# Sequence changes in a minibinder against an NlpC/P60 domain-containing protein

The target was an NlpC/P60 domain-containing protein from Bacillales.

Target sequence: MKGRTTLKKVILSLLAAAAIFTSAAPSTYASEVKLESVVDQVLGTPYVYGGTTTSGFDCSGFILYVLKKFNVDDLPRTSQSQARVGTSVAKDDLRVGDLVFFNTFGRGVSHAGIYIGDNQFAHSSSSKGVRISKLSDSYYQDRYVTARRVVDEKSYSKMMSQ

Starting minibinder sequence: QEFQFQRPDDLEGDATPEERVRHFRDVARAIRNRLGKDNPQFQRALDELARAVPDPEIRRALREVRAE

Predicted structure:
Amino acid sequence: MKGRTTLKKVILSLLAAAAIFTSAAPSTYASEVKLESVVDQVLGTPYVYGGTTTSGFDCSGFILYVLKKFNVDDLPRTSQSQARVGTSVAKDDLRVGDLVFFNTFGRGVSHAGIYIGDNQFAHSSSSKGVRISKLSDSYYQDRYVTARRVVDEKSYSKMMSQ
Amino acid sequence: QEFQFQRPDDLEGDATPEERVRHFRDVARAIRNRLGKDNPQFQRALDELARAVPDPEIRRALREVRAE
């Protein structure tokens, strides 16, 4: 089962204290740390150029924020630089947590997001803030540049845990 | 204080021209607030932005922020 199959079940947390709070639910719904929950917590956060916090994100700042929750702390600040790290991934080989990059500005990489499965990626869009969009949308399909895998298998397992 | 110009995201295809002008104005103001009006890097960043965006209304907005 790939992508966003578990939707709204789990609040993502990197801290044991957060897991303790969620353990008030039945043990069959034990707290899980996963990418969907991290993204869901910040949906609609406004776009702010230079932003890296829940007060506002630019596209590459959103990536830094989300991936830090999964122990990816060494990403560069700009989308142009992020597009050069990790290993290249063919579009057909995308997995949850892979970074996707676009040319929305006319010259080189100017936008980035995180693939969340099911033909979808999460990003801080300049018009609508943090949102989910489809790679098959003609706007993004026509502007697609590359994808990079920066998440190791351990962190990938966290992103996918159910 | 070292600044690297990051190409801003452009708006999605459903943005209005007015929303697009406001976006680039906000980017220009964010750069000015970080660097200061008199910093040569601010002027250089706006020059690069104006060069990348051929829209006259956006270029006017950038000139206005430069003059603020």
């Amino acid at each position: 089962m790939k992508g966003r199959t578990t939707l709204k079940k789990v609040i993502l947390s990197l801290l044991a204290a957060a897991a303790i709070f969620t353990s008030a639910a039945p043990s069959t719904y034990a707290s899980e740390v996963k990418l969907e929950s991290v993204v869901d917590q910040v949906l609609g956060t406004p776009y702010v150029y230079g932003g890296t916090t829940t007060s506002g994100f630019d596209c590459s700042g959103f990536i830094l924020y989300v991936l830090k929750k999964f122990n990816v702390d060494d990403l560069p600040r700009t989308s142009q630089s992020q597009a050069r790290v990790g290993t290249s991934v063919a579009k057909d080989d995308l997995r949850v947590g892979d970074l996707v990059f676009f040319n929305t500005f006319g010259r080189g990489v100017s936008h980035a997001g995180i693939y969340i499965g099911d033909n979808q990626f999460a990003h801080s869009s300049s018009s609508k803030g943090v949102r989910i969009s489809k790679l098959s949308d003609s706007y993004y399909q026509d502007r697609y540049v590359t994808a990079r895998r920066v998440v190791d298998e351990k962190s990938y397992s966290k992103m996918m845990s159910q | 204080q070292e600044f690297q110009f990051q190409r801003p995201d452009d708006l999605e295809g459903d943005a209005t021209p007015e929303e697009r002008v406001r976006h680039f104005r906000d980017v220009a103001r964010a750069i000015r607030n970080r660097l200061g009006k008199d910093n040569p890097q601010f002027q250089r960043a706006l020059d690069e932005l104006a060069r990348a965006v051929p829209d006259p209304e956006i270029r006017r907005a950038l000139r206005e922020v430069r003059a603020e």

All structures and changes in binding were predicted by a computational model rather than measured.

## 1. Asp9Asn and Phe24His

The binder changes Asp9Asn and Phe24His together ranked below the starting sequence, which remained the working design. Loop residue Asp9 had hydrogen-bonded to the target's Thr104, His111 and Ser126, while Phe24, in the binder's first helix, had rested against target Phe105. The variant could not be placed reliably on the target. Removing the charge or making the ring more polar might each have been responsible.

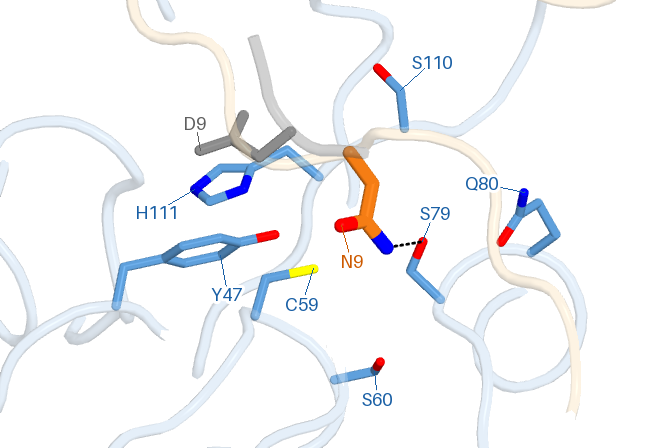
Asp9Asn is shown with the old side chain in gray, the new one in orange and target residues, including Tyr47, Ser110 and His111, in blue. Each close-up shows one of several predicted models, with close polar atoms joined by dashes; the text goes by what most predictions agree on, which may be fewer bonds.

## 2. Glu12Leu

Glu12Leu weakened the modelled interaction. This loop glutamate had formed hydrogen bonds with the target's Ser127 and Tyr140 and lain against the latter. A leucine side chain cannot make such bonds, which probably explained the decline, although no dependable bound structure was obtained.

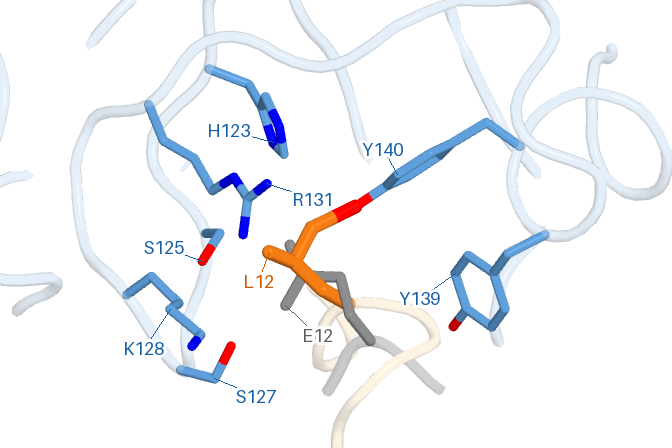
Glu12Leu is shown among target residues including Ser127, Arg131 and Tyr140.

## 3. Gln6Leu

With Gln6Leu, the binder was less likely to bind, by the model. Its loop residue Gln6 had fitted against the target's Tyr49 and Thr78, hydrogen-bonding to Asp58 and Ser60 and, through its backbone, to Tyr49. The variant's position on the target was uncertain, but leucine presumably left those polar groups without a side-chain partner.

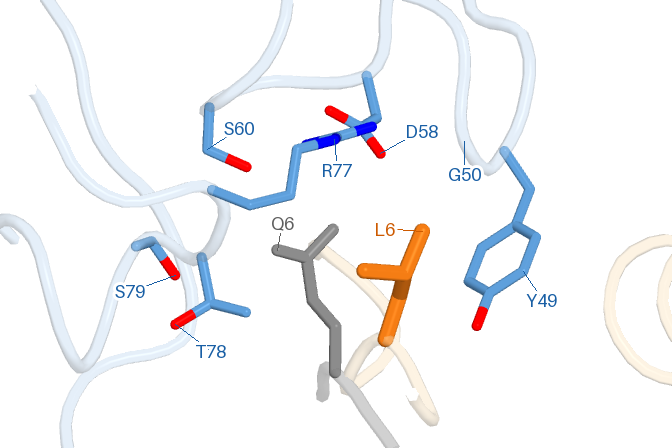
Gln6Leu is shown with the target's Tyr49, Asp58, Ser60 and Thr78.

## 4. Gln6Met

Gln6Met also scored below the working design and gave no reliable complex. Methionine resembles glutamine in length and flexibility but lacks the amide suited to target Asp58 and Ser60. Together with the leucine result, this suggested that the site needed hydrogen bonding as well as bulk.

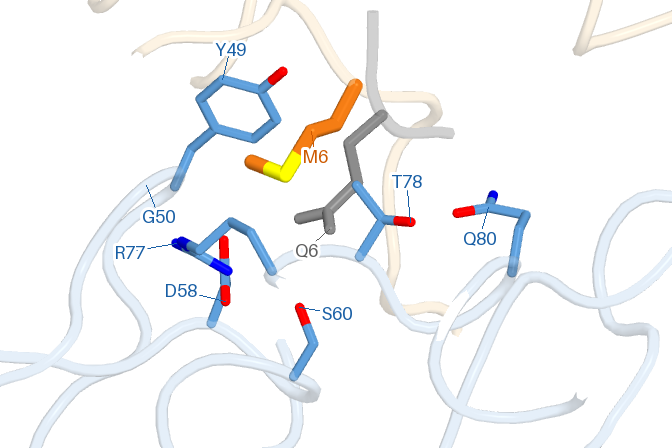
Gln6Met is shown near target Tyr49, Asp58, Ser60 and Thr78.

## 5. His23Lys and Ala30Phe

The predicted effect of His23Lys with Ala30Phe was negative. Both positions lay in the binder's first helix, where His23 had met target Tyr47 and Ala30 had met target Tyr49. Lysine may have fitted less well than a flat ring, or phenylalanine may have crowded a space suited to alanine. The model found no convincing bound arrangement, and neither change was tested alone.

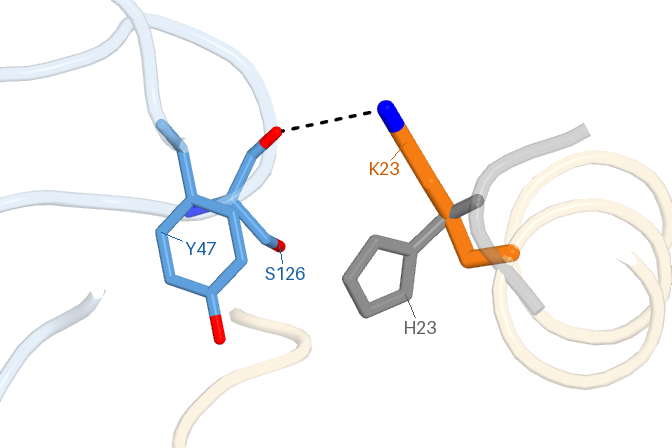
His23Lys is shown beside target Tyr47 and Ser126.

## 6. Leu11Pro and Gly13Pro

Leu11Pro with Gly13Pro strengthened the modelled interaction, and this variant became the working design. In the binder's loop, Leu11 had contacted target Ser126 and Ser127 and made a backbone hydrogen bond to Tyr139, whereas Pro11 only grazed all three. Pro13, however, settled against Tyr139, which glycine had hardly reached.

Binder Asp14 gained a hydrogen bond to target Ser127 and a salt bridge with Arg131, while binder Asp10 lost its backbone bond to target Ser126. Proline restricts backbone motion, so a stiffer loop may have helped alongside the new contacts, but neither change could be credited separately.

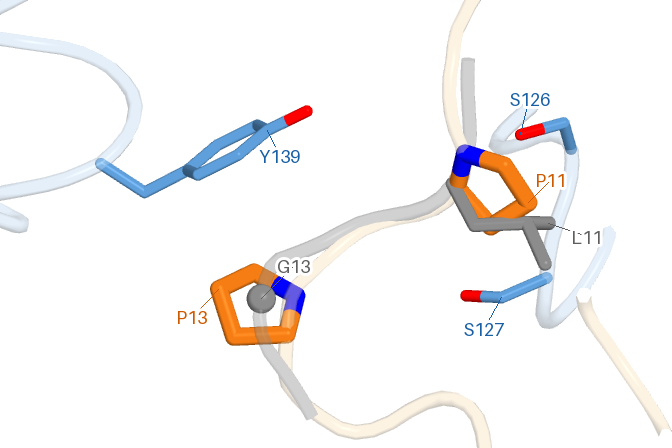
Leu11Pro and Gly13Pro are shown with target Ser126, Ser127 and Tyr139.

## 7. Ala52Tyr and Val53Phe

The variant carrying Ala52Tyr and Val53Phe ranked lower and was set aside. These positions, at the end of the binder's second helix and just beyond it, contacted target Phe105 both before and after. Elsewhere, binder Glu12 gained a bond to the backbone of target Ser127 but lost its hydrogen bond to Ser125 and salt bridge with Arg131. The larger rings found no new partner and may have shifted the binder.

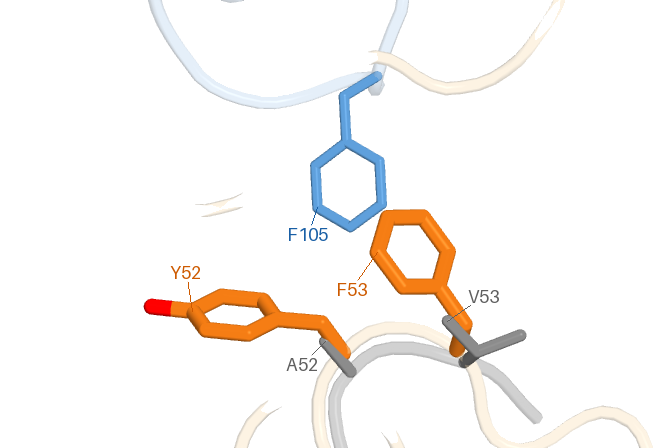
Ala52Tyr and Val53Phe are shown by target Phe105, with the old binder laid onto the new pose.

## 8. Glu19Asp

Glu19Asp scored below the working design. From the first helix, Glu19 had formed a salt bridge with target Lys128, whereas aspartate, probably too short, made no lasting contact. Binder Asp14 paired with Lys128 instead, but binder Gln6 and Glu12 lost their close fit against target Tyr49 and Tyr140, respectively.

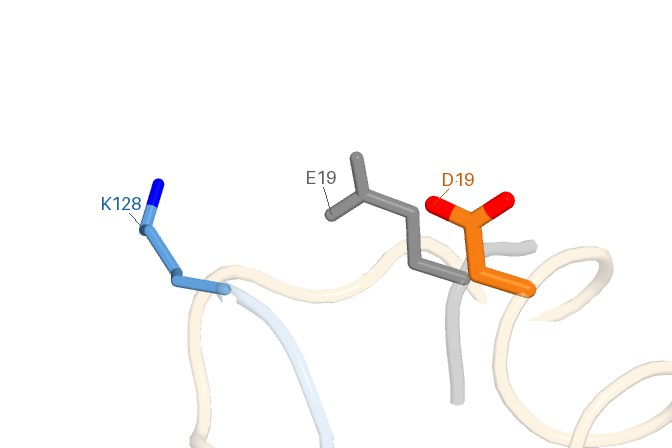
Glu19Asp is shown with target Lys128.

## 9. Ala15Leu

Ala15Leu made the modelled interaction much weaker. The loop alanine had only brushed target Ser127, and the variant could not be positioned with confidence. So slight a contact did not explain the large decline, though the loop may have lacked room for leucine.

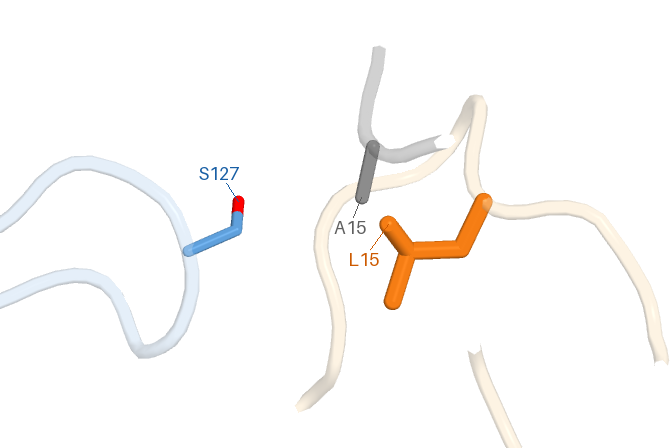
Ala15Leu is shown next to target Ser127.

## 10. Glu2Tyr

Glu2Tyr ranked higher and was carried forward. Neither residue at this position, near the binder's amino terminus, had a persistent target partner, so any benefit appeared indirect. Binder Glu12 gained contact with target Ser127, including a hydrogen bond to its backbone, and binder Asp14 came against target Lys128, while binder Asp9 lost its close fit with target His111. The contacts did not reveal how tyrosine caused these shifts.

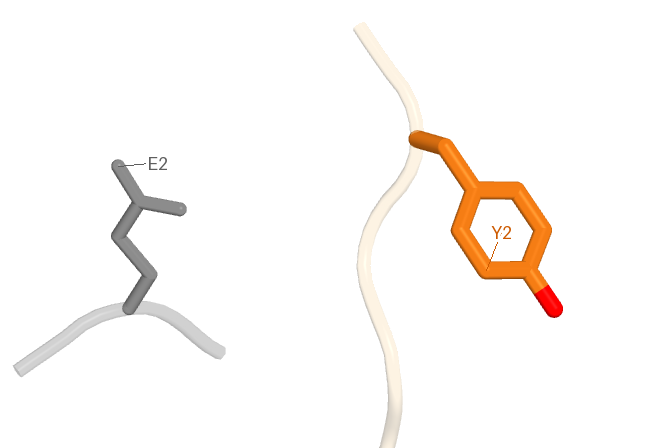
Glu2Tyr is shown with the old binder laid onto the new pose and no target residue near enough to draw.

## 11. Arg7Tyr

Arg7Tyr had a positive predicted effect and entered the working design. The loop arginine had contacted the target's Gln80, Arg107 and Ser110, with hydrogen bonds to Gln80 and the backbones of Arg107 and Val109. Tyrosine gave up those bonds and lay against Phe105, Arg107 and Ser110. Its ring plausibly suited the aromatic Phe105 while removing a positive charge from beside Arg107.

Neighbouring binder Gln6 also rearranged, gaining a hydrogen bond to target Asp58 and contact with Thr78 while losing bonds to Ser79 and Ser110.

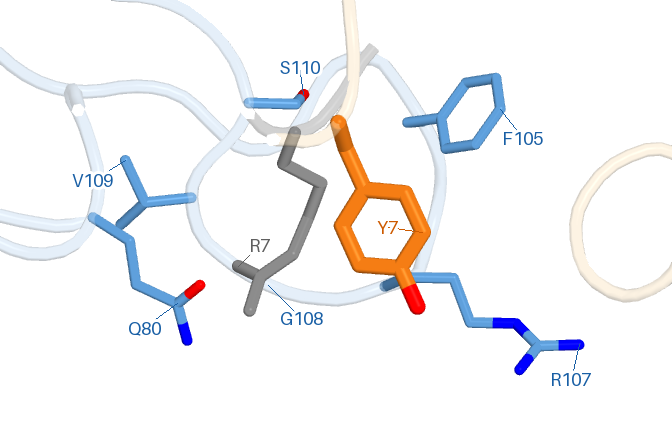
Arg7Tyr is shown among target residues including Gln80, Phe105, Arg107 and Ser110.

## 12. Tyr7Asp

Tyr7Asp scored far below the working design. Aspartate formed a salt bridge with target Arg107 and a hydrogen bond to Gln80, but abandoned Phe105 and Ser110. Hydrogen bonds from binder Gln6 to target Asp58 and from the backbone of binder Asp9 to target Tyr47 also disappeared. Covering this surface with a ring apparently mattered more than complementing its charge, and Tyr7 was retained.

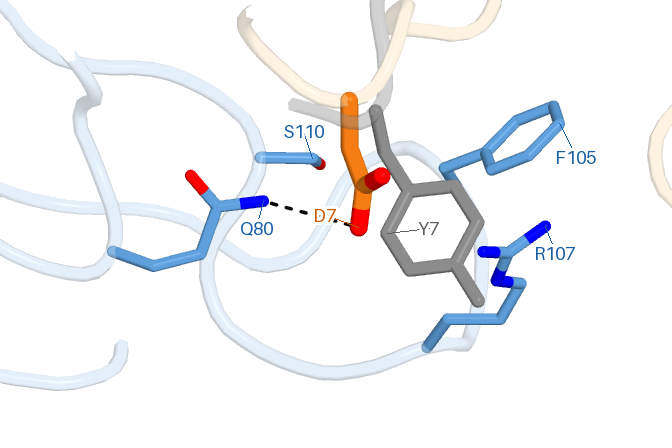
Tyr7Asp is shown with target Gln80, Phe105, Arg107 and Ser110.

## 13. Phe5Lys

Phe5Lys left the binder much less likely to bind, by the model. The loop phenylalanine had only skimmed target Tyr49 and Thr78, and lysine made similarly faint contact with Gln80. Binder Asp9, however, lost its contacts with target Tyr47 and its bond to the backbone of Ser126. New salt bridges from binder Asp14 and Glu19 to target Arg131 and Lys128, respectively, did not compensate. Phe5 may therefore have helped to shape the loop.

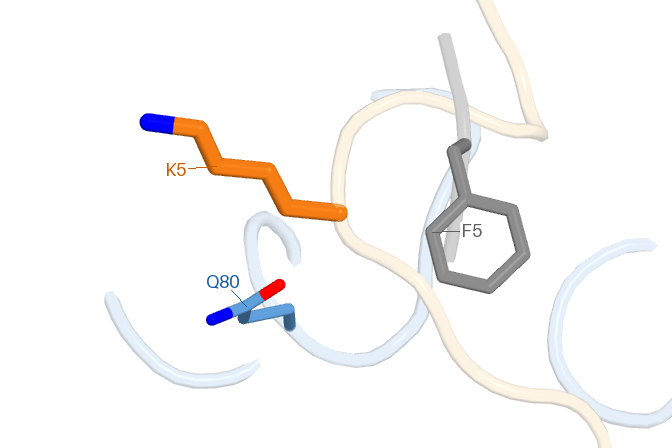
Phe5Lys is shown near target Gln80, with the old binder laid onto the new pose.

## 14. Asp10Ala, Pro11Thr and Arg51Asp

Together, Asp10Ala, Pro11Thr and Arg51Asp scored above the working design, and all three were kept. In the loop, Ala10 stayed against target Thr104 and Phe105 but lacked the backbone hydrogen bonds that Asp10 had made to Thr104 and Tyr139. Binder Thr11 now bonded to Tyr139 through its own backbone, where proline had made only marginal contact.

In the second helix, Asp51 preserved a backbone hydrogen bond to target Arg107 and added a salt bridge with it. Replacing a like charge with an opposite one was a plausible source of the gain, although no variant isolated it.

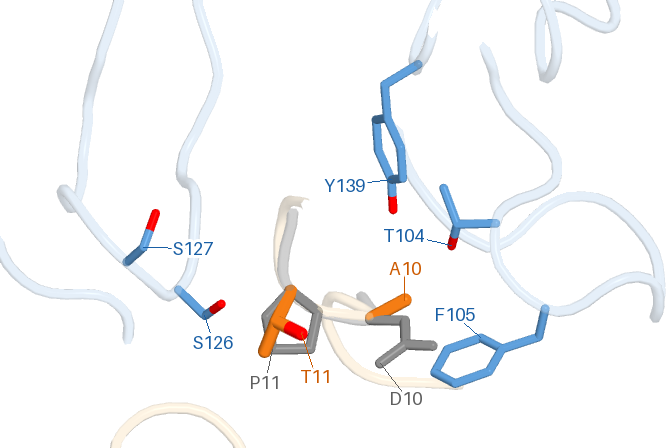
Asp10Ala and Pro11Thr are shown with target residues including Thr104, Phe105 and Tyr139.

## 15. Pro8Phe, Glu12Asp and Asp14Ser

The predicted effect of Pro8Phe, Glu12Asp and Asp14Ser was strongly negative, and no trustworthy complex emerged. Binder Pro8 had nestled against target Tyr49 and Phe105. Binder Glu12 had hydrogen-bonded to target Ser127 and Tyr140 and paired with Arg131, whereas binder Asp14 had been peripheral. Replacing the compact proline or shortening the glutamate could each have disturbed the loop, but the three effects were inseparable.

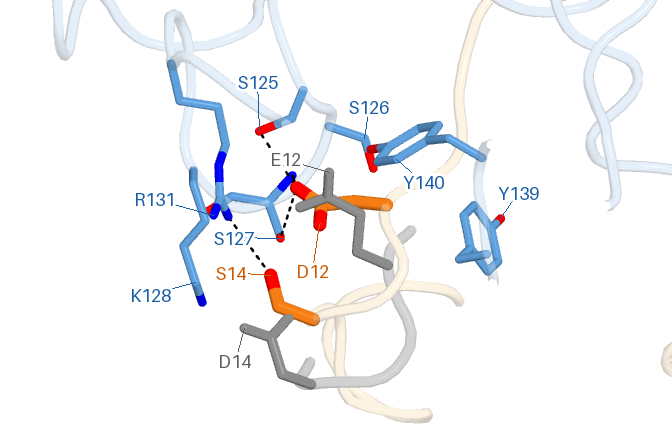
Glu12Asp and Asp14Ser are shown near target Ser127, Lys128, Arg131 and Tyr140.

## 16. Phe24Asp and Val53Ile

Phe24Asp with Val53Ile ranked far lower. Isoleucine made fuller contact with target Phe105 than valine had, but Asp24 lost the contact that Phe24 had made with the same ring. Binder Gln6 and Asp9 also lost their hydrogen bonds to target Asp58 and Tyr47, respectively. Placing a charge in a hydrophobic cluster may have been costly, though a contribution from isoleucine could not be excluded.

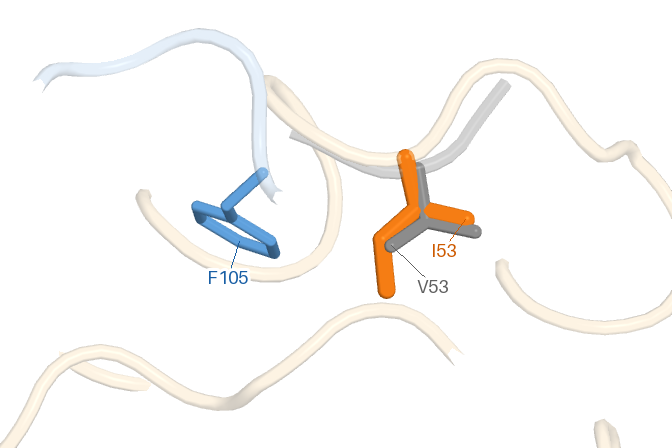
Val53Ile is shown beside target Phe105.

## 17. Tyr7Gly and Glu12Asp

With Tyr7Gly and Glu12Asp, the modelled interaction became far weaker. Glycine lost the tyrosine's fit against target Phe105, Arg107 and Ser110, leaving only glancing contact with Thr104 and Ser110. Binder Asp12 kept the salt bridge with target Arg131 and bonded to Ser125, Ser126 and Ser127, but no longer reached Tyr140. Binder Pro8 also lost contact with target Tyr49. The added hydrogen bonds apparently could not offset the loss of aromatic partners, and either change may have contributed.

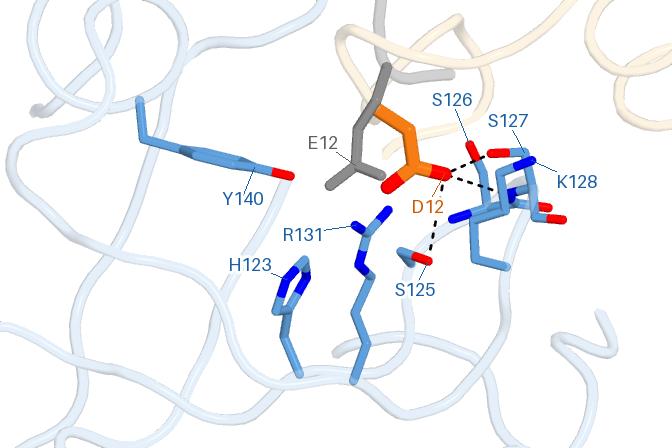
Glu12Asp is shown among target residues including Ser125, Ser127, Arg131 and Tyr140.

## The resulting design and the target's preferences

Variant 14 was the best design overall and ranked far above the start in predicted binding. It carried Glu2Tyr, Arg7Tyr, Asp10Ala, Leu11Thr, Gly13Pro and Arg51Asp, and its interface was modelled with confidence.

Final sequence: QYFQFQYPDATEPDATPEERVRHFRDVARAIRNRLGKDNPQFQRALDELADAVPDPEIRRALREVRAE

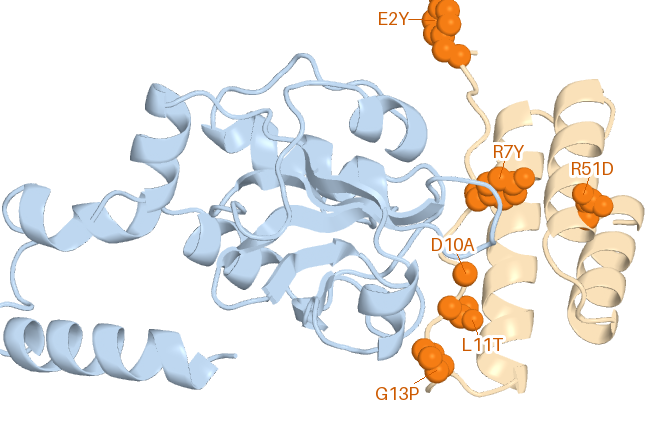
The whole final complex is shown with the target in pale blue, the binder in pale orange and side chains differing from the start as orange spheres.

The predictions favored an interface carried by binder loop positions 6 to 13. Its polar anchors were a glutamine at 6 for target Asp58 and Ser60, an aspartate at 9 beside target Tyr47, His111 and Ser126, and a glutamate at 12 long enough to engage target Ser127, Arg131 and Tyr140 together. Tyrosine was preferred at 7, against target Phe105 and Arg107, and also at 2, for unclear reasons.

The target's aromatic residues were met largely by nonpolar side chains: binder Pro8, Ala10, Phe24 and Ala52 around target Phe105, binder Pro8, Val27, Ala30 and Ile31 around target Tyr49, and binder Pro13 on target Tyr139. Binder His23 covered target Tyr47, and an acid at 51 complemented target Arg107. These positions, like Asp9, were changed only in combination or not at all, so their individual requirements were less certain.

The predictions disfavored hydrophobic replacements at 6 and 12, aspartate at 7 or 19, lysine at 5 and leucine at 15. Combinations that put large rings at 8, 30, 52 or 53, or polar residues at 24, also ranked lower. New salt bridges did not rescue variants that loosened the loop's contacts with the target's aromatic residues.